Tuning an antibody against the Aire HSR domain

The target was the HSR domain of mouse autoimmune regulator (Aire), a protein that helps the thymus teach T cells to tolerate the body's own tissues. The binding site was a hydrophobic patch formed by helices and neighboring loops, with charged residues around it.

Target sequence: MAGGDGMLRRLLRLHRTEIAVAIDSAFPLLHALADHDVVPEDKFQETLRLKEKEGCPQAFHALLSWLLTRDSGAILDFWRILFKDYNLERYSRLHSILDGFPKDVD

Starting antibody Fv: VH: QVQLVQSGAEVKKPGSSVKVSCKASGYIFLFYNIHWVRQAPGQGLEWMGIIKILWEKTYYNQRFKGRVTITADESTSTAYMELSSLRSEDTAVYYCARILIYRNYLDYWGQGTLVTVSS VL: DIVMTQTPLSLSVTPGQPASISCRSSQSLLDSSGINLLHWYLQKPGQSPQLLIYKASNRFSGVPDRFSGSGSGTDFTLKISRVEAEDVGVYYCMQGLQLPFTFGQGTKLEIK

In silico complex, binder last:
Amino acid sequence: MAGGDGMLRRLLRLHRTEIAVAIDSAFPLLHALADHDVVPEDKFQETLRLKEKEGCPQAFHALLSWLLTRDSGAILDFWRILFKDYNLERYSRLHSILDGFPKDVD
Amino acid sequence: QVQLVQSGAEVKKPGSSVKVSCKASGYIFLFYNIHWVRQAPGQGLEWMGIIKILWEKTYYNQRFKGRVTITADESTSTAYMELSSLRSEDTAVYYCARILIYRNYLDYWGQGTLVTVSS
Amino acid sequence: DIVMTQTPLSLSVTPGQPASISCRSSQSLLDSSGINLLHWYLQKPGQSPQLLIYKASNRFSGVPDRFSGSGSGTDFTLKISRVEAEDVGVYYCMQGLQLPFTFGQGTKLEIK
Repeated sequence: MAGGDGMLRRLLRLHRTEIAVAIDSAFPLLHALADHDVVPEDKFQETLRLKEKEGCPQAFHALLSWLLTRDSGAILDFWRILFKDYNLERYSRLHSILDGFPKDVD
Repeated sequence: QVQLVQSGAEVKKPGSSVKVSCKASGYIFLFYNIHWVRQAPGQGLEWMGIIKILWEKTYYNQRFKGRVTITADESTSTAYMELSSLRSEDTAVYYCARILIYRNYLDYWGQGTLVTVSS
Repeated sequence: DIVMTQTPLSLSVTPGQPASISCRSSQSLLDSSGINLLHWYLQKPGQSPQLLIYKASNRFSGVPDRFSGSGSGTDFTLKISRVEAEDVGVYYCMQGLQLPFTFGQGTKLEIK
């Protein structure tokens, strides 16, 4: 796992639940993922339905679990979108998750 | 431990180019931006530019008028700064330094690379 | 560009005595959340700069508590409560509010 794509997938798998708990609203993260074609329309609607039924953290845990089955390009695009300024502003818990990353991945 | 290890000193002639490397280790390269800062002998610090590695975006200090090119190679965790059309005023120590992608302060610096431009 | 002005440019201090360095910016360094994006660095002789204080008043990891920062908006101060021999070097303030990042001219601290 020398490249960034393998590392990014393992990092997502390791932190999936922690990230999902940080996402307490579907907007703007889910909508941004759809805008960039990371999440197709049917998955977008499925995630919204699950959010109404089970709550936002559970819906995002399921979405991230699905994302882990996607190709490396989708994983990279997810990280690029997650850490956009407007998502970091909206989901302040992501700051502590990001601060913790540099020490855990070797 | 976080390390930024730069390439060795260089002596260059006016009009030529120099490319300085900055090898990162001990952290997730993609999640930090790399900045380049230089310091002429006996002078203060001058910010040159940034690469936001995750998004592959660069921004440059306009004082360099397009003479600076900053790149990164994720597979080797290495950032590069190339300065072209060298002048004697470009004699300086060149530093790389990192910032976490949502922050705006440089937390770790490379050891510096002396570039001497002599006519 | 935001102009950063440090005073004094040179400071000679007897060991154990306090030191104070002022930094003034040409415009406010408060971001939209009310946080001062002013940072202090020390460059010891022959070394790279190292972070001391970030966001005006927060000590970076490993920085002794004799270093403190204060101020807001356009006026900032770095204080060393008791100067030690290891504190010699050049102190720089830097604004992180907008690109290009800009530094003060530096304050050289020497031991008397």

Antibody residues are marked HC (heavy chain) or LC (light chain), and residues without a chain label belong to the target. Numbering runs sequentially along each chain. All structures and changes in binding described here were predicted by computer, and none was measured.

In the starting model, HC F31 lay among target L8, L11, W79, F83, L98 and F101. HC L54, HC W55 and HC E56 in CDR-H2 gathered around target R80, while CDR-H3 met target F83, H95, L98 and D99. Each design was built on the running best, initially this antibody, and compared with it.

1. HC F31I/L54Q had a strongly negative predicted effect. HC F31 had filled the hydrophobic patch, while HC L54 had rested against target R80 and F83, its backbone hydrogen bonding to R80. The variant could not be placed reliably, so its contacts are unknown. Losing an aromatic ring and making a hydrophobic neighbor polar could each have hurt.

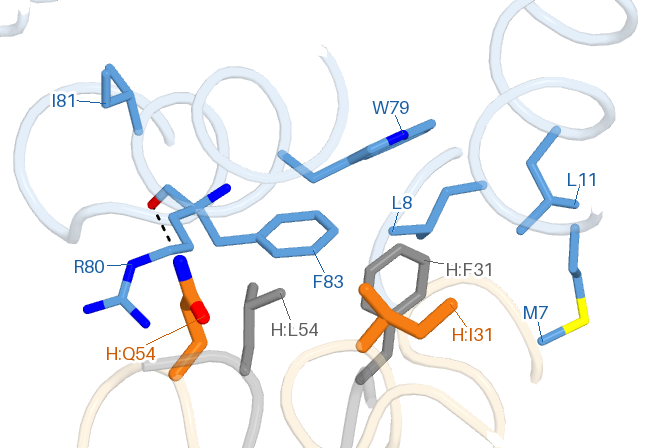
HC F31I/L54Q near target L8, L11, W79, R80 and F83, with old side chains in gray, new ones in orange and target residues in blue. The close-ups each come from a single predicted structure, whose polar contacts are dashed; the text follows the consensus of the predictions, so the two can differ.

2. HC G26M/L30T/R103K left predicted affinity about the same and was not kept. In CDR-H1, HC M26 found no lasting partner, and HC T30 lost the leucine's contact with target L8. In CDR-H3, HC K103 preserved the salt bridge to target D99, suggesting that either positive side chain could serve.

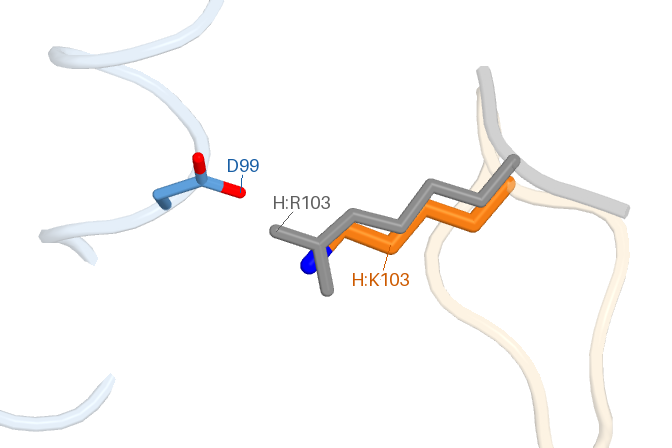
HC R103K beside target D99.

3. HC I28T/Y102H/R103K was computed to be roughly neutral and was set aside. HC I28 had contacted target M7, L11, F101 and V105, whereas the smaller threonine only grazed L11 and F101. HC H102 retained the tyrosine's contacts with target H95 and L98 and its hydrogen bond to D99, and HC K103 kept the salt bridge.

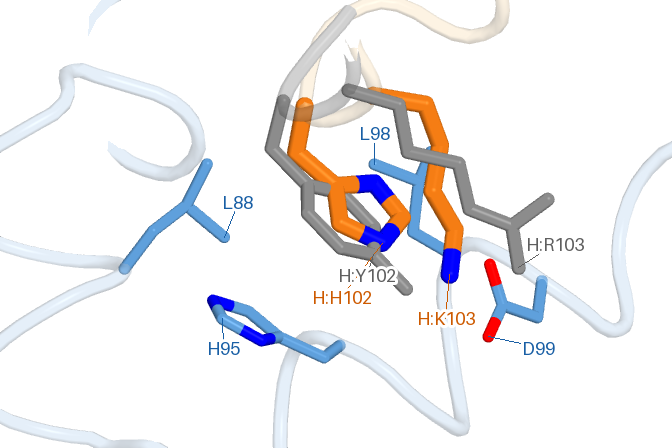
HC Y102H/R103K with target L88, H95, L98 and D99.

4. LC F60A was neither favored nor disfavored by the calculation, so the running best stood. This CDR-L2 position made no consistent target contact with either side chain, which may explain the tolerance, although new hydrogen bonds appeared elsewhere, including one from HC Y32 to target K103.

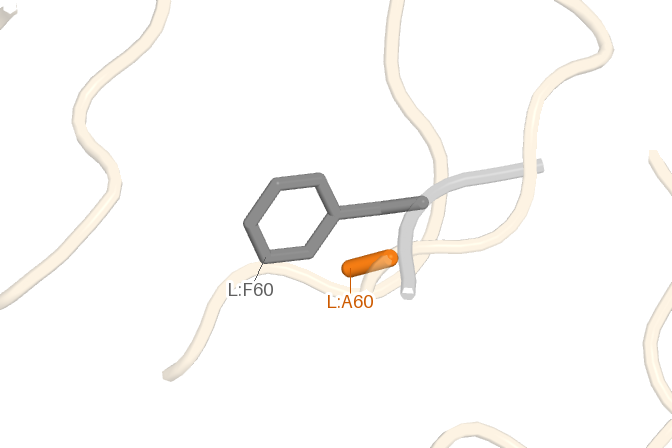
LC F60A, with no target residue near enough to draw.

5. With HC L100G, predicted affinity decreased. The CDR-H3 leucine had leaned on target L98, and glycine, having no side chain, gave up that contact. HC F31 also lost target L98, and HC E56 lost its salt bridge to target R80, so the leucine may have helped seat the other loops.

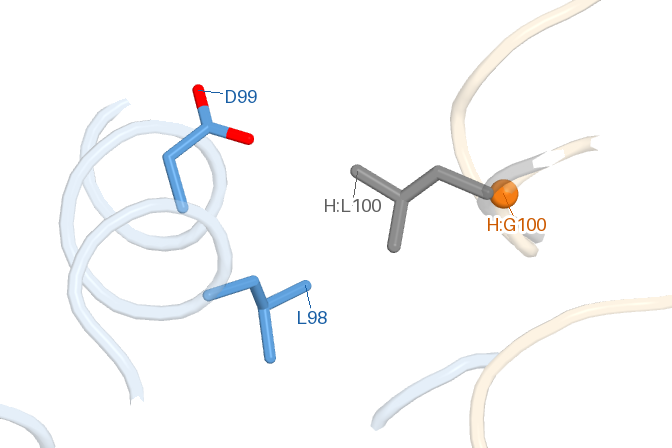
HC L100G near target L98 and D99.

6. HC L100F was disfavored by the calculation. The ring kept target L98 and reached F101 and P102, but CDR-H1 lost ground: HC I28 parted from target F101, HC L30 from L8 and HC F31 from L98. The larger residue may have competed with its neighbors for the same surface.

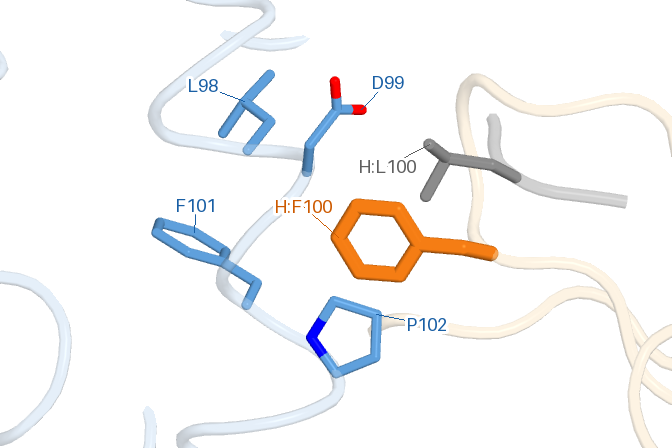
HC L100F with target L98, D99, F101 and P102.

7. HC L54I/E56Q was computed to be very unfavorable. Both original residues had engaged target R80, and the variant had no dependable binding geometry. Neutral glutamine cannot replace glutamate's salt bridge, and isoleucine branches closer to the backbone than leucine. Either difference might have unsettled CDR-H2.

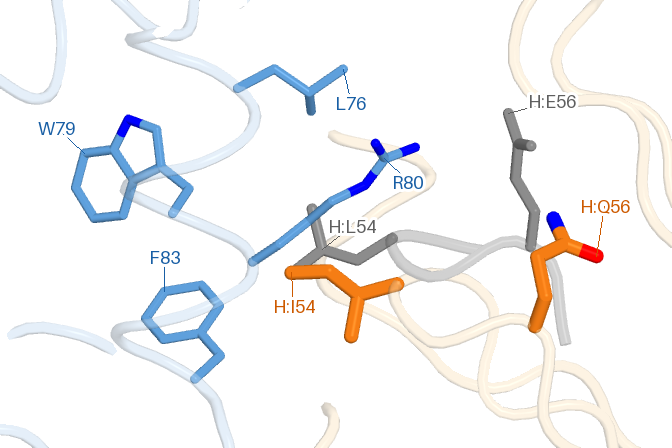
HC L54I/E56Q near target L76, W79, R80 and F83.

8. For HC Y27F/I28F/L54Y, predicted affinity decreased sharply. Previously HC Y27 had brushed target P102, HC I28 had lain against the hydrophobic patch, and HC L54 had met target R80 and F83. The new arrangement was too uncertain to interpret. Rings may have been too bulky in place of the aliphatic residues, but no single substitution can be blamed.

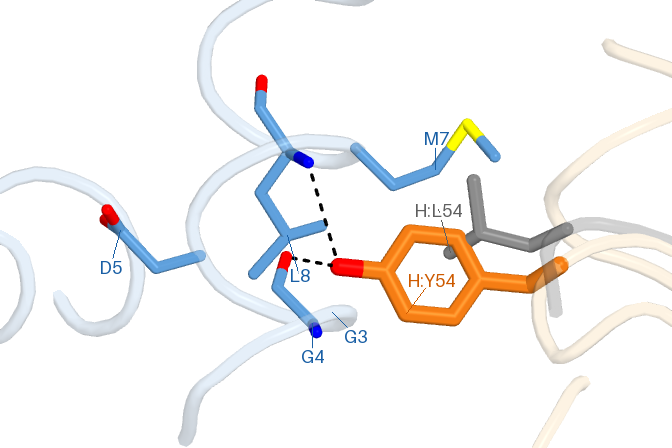
HC L54Y near target G3, G4, D5, M7 and L8, with the old binder superimposed on the new pose.

9. The predicted effect of HC F31W was probably negative, and phenylalanine stayed. Tryptophan touched the same hydrophobic residues, but HC I28 lost target L11 and F101, and HC Y102 exchanged target L98 for L88. The larger ring seemed to fit at some cost to the surrounding packing.

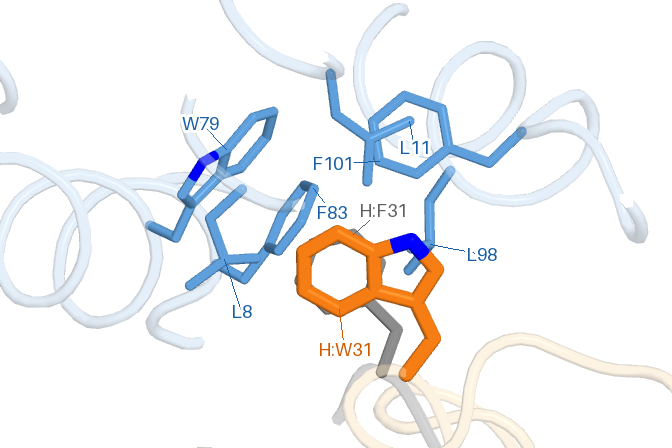
HC F31W among target L8, L11, W79, F83, L98 and F101.

10. HC I101L/Y102H increased predicted affinity and became the running best. HC L101 kept target F83 but let go of L98. HC H102, like the tyrosine, contacted target H95 and L98 and hydrogen bonded to D99. These contacts do not explain the gain, and neither substitution was tested alone.

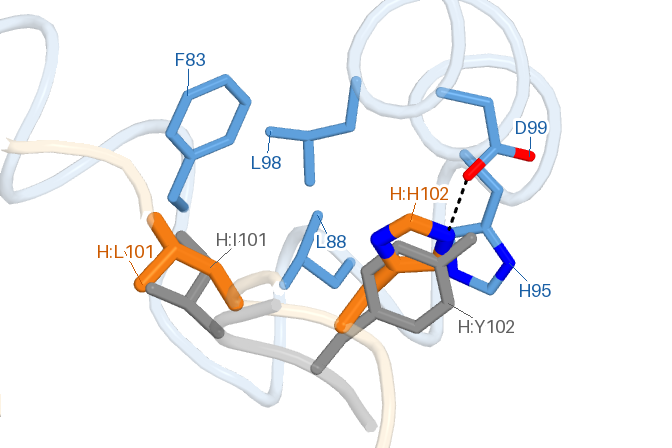
HC I101L/Y102H with target F83, L88, H95, L98 and D99.

11. LC S33K was slightly favored by the calculation and was carried forward. The CDR-L1 serine had made no stable contact, while the longer lysine just reached target E89. A weak attraction between opposite charges is a plausible reason, though no salt bridge was seen.

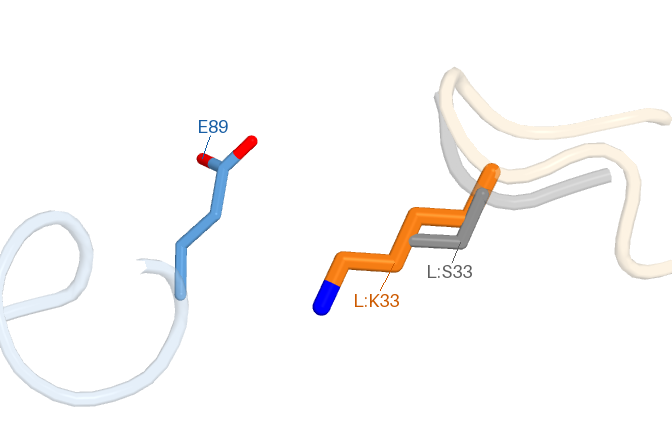
LC S33K beside target E89.

12. HC R103K alone made little difference to predicted affinity and was not adopted. The salt bridge to target D99 survived again. Elsewhere, LC K33 settled closer against target E89 while HC I28 lost target M7, among small shifts that may have offset one another.

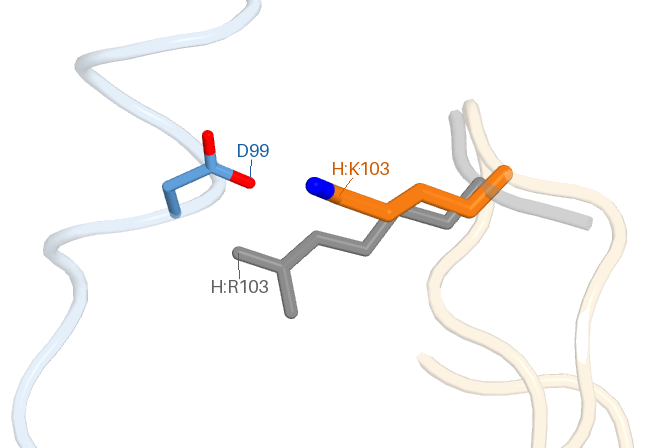
HC R103K and target D99.

13. HC K52E/L101I/R103K had a slightly positive predicted effect and became the running best. The restored HC I101 regained target L98 alongside F83, and HC K103 still paired with target D99. HC H102 left target H95 and hydrogen bonded to D85 and the backbone of F83. HC position 52 in CDR-H2 had no consistent contact before or after its charge reversal. Since HC R103K had been neutral alone, the gain may have come from the other substitutions or from the combination.

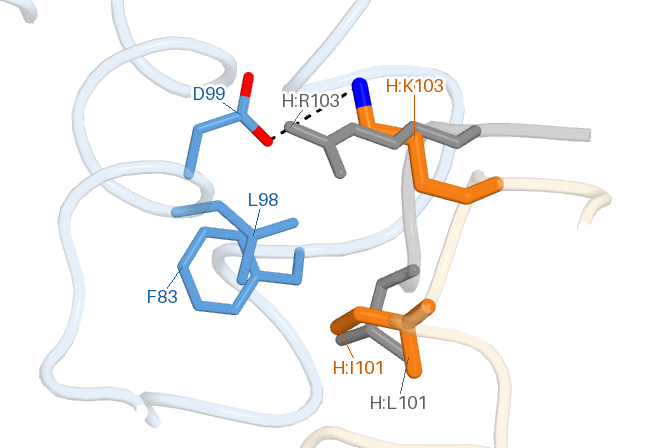
HC L101I/R103K with target F83, L98 and D99.

14. The calculation strongly disfavored HC L100F/H102F. HC F100 kept target L98 and added target K103. HC F102 lay against target L88, H95 and L98 but could not make histidine's hydrogen bonds. The antibody shifted, and HC W55 lost its hold on target R80. HC L100F had already been unfavorable alone, so the missing hydrogen bonds may be only part of the explanation.

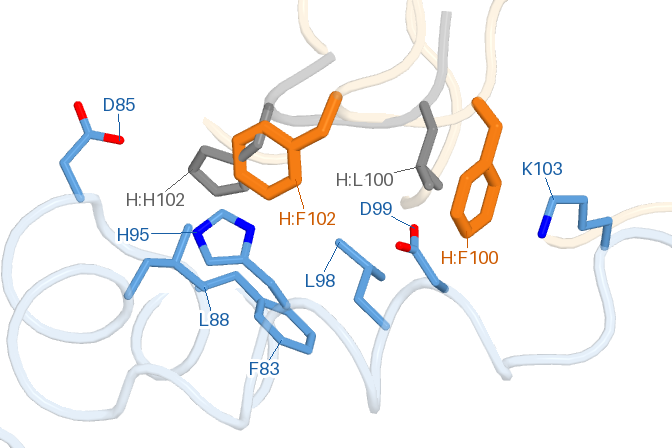
HC L100F/H102F near target F83, D85, L88, H95, L98 and K103.

15. HC G26F had essentially no predicted effect, and glycine was retained. Its backbone had hydrogen bonded to those of target D104 and V105, whereas phenylalanine only skimmed target K103 and V105. Those backbone bonds therefore appeared dispensable.

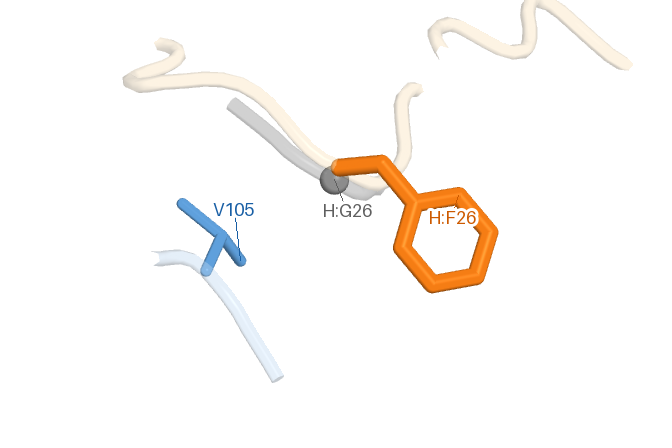
HC G26F beside target V105.

16. HC L100I/H102D was computed to be about neutral, leaving the running best unchanged. HC I100 maintained the contact with target L98. HC D102 traded the hydrogen bonds to target F83 and D85 for one to H95, and sat close to the similarly charged D99. New contacts, including a backbone hydrogen bond between HC Y27 and target K103, may have compensated.

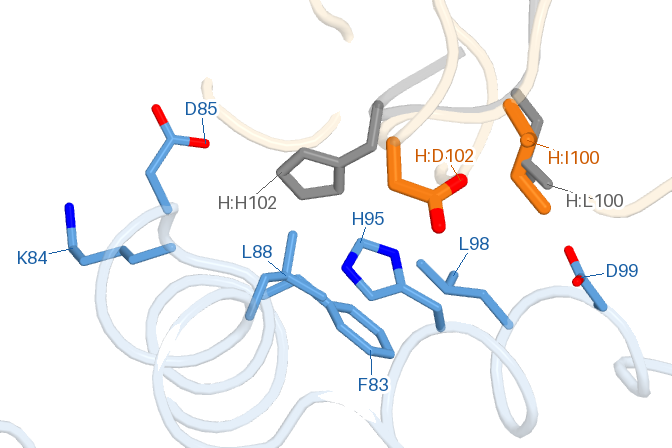
HC L100I/H102D with target F83, D85, H95, L98 and D99.

The overall best was design 13, which carried HC K52E/Y102H/R103K and LC S33K. Its complex was modelled with confidence, and the calculation strongly favored it over the starting antibody.

Final sequence: VH: QVQLVQSGAEVKKPGSSVKVSCKASGYIFLFYNIHWVRQAPGQGLEWMGIIEILWEKTYYNQRFKGRVTITADESTSTAYMELSSLRSEDTAVYYCARILIHKNYLDYWGQGTLVTVSS VL: DIVMTQTPLSLSVTPGQPASISCRSSQSLLDSKGINLLHWYLQKPGQSPQLLIYKASNRFSGVPDRFSGSGSGTDFTLKISRVEAEDVGVYYCMQGLQLPFTFGQGTKLEIK

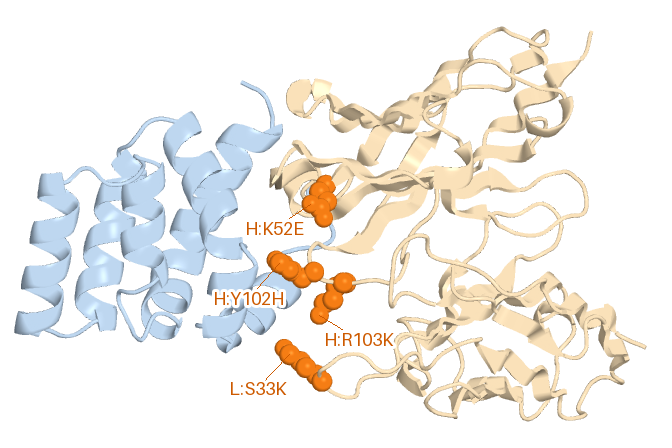
The final complex, with the target in pale blue, the antibody in pale orange and side chains that differ from the start as orange spheres.

For this target, the predictions favored hydrophobic side chains of the appropriate size on the central patch. That meant phenylalanine at HC 31, against target L8, L11, W79, F83 and F101, and leucine or isoleucine at HC 100 and HC 101, by target L98 and F83. The best design also kept HC L54, HC W55 and the acidic HC E56 around target R80.

Around that core, the favored design used polar partners: histidine at HC 102 to hydrogen bond with target D85 and the F83 backbone, a positive residue at HC 103 for target D99, and lysine at LC 33 near target E89. Arginine and lysine served about equally at HC 103, and HC 26 and LC 60 tolerated change.

The predictions argued against glycine or phenylalanine at HC 100, and probably against tryptophan at HC 31. Every design that replaced HC L54 was strongly disfavored, although each carried other substitutions too, so that leucine is sensible to preserve even though its own contribution was never isolated.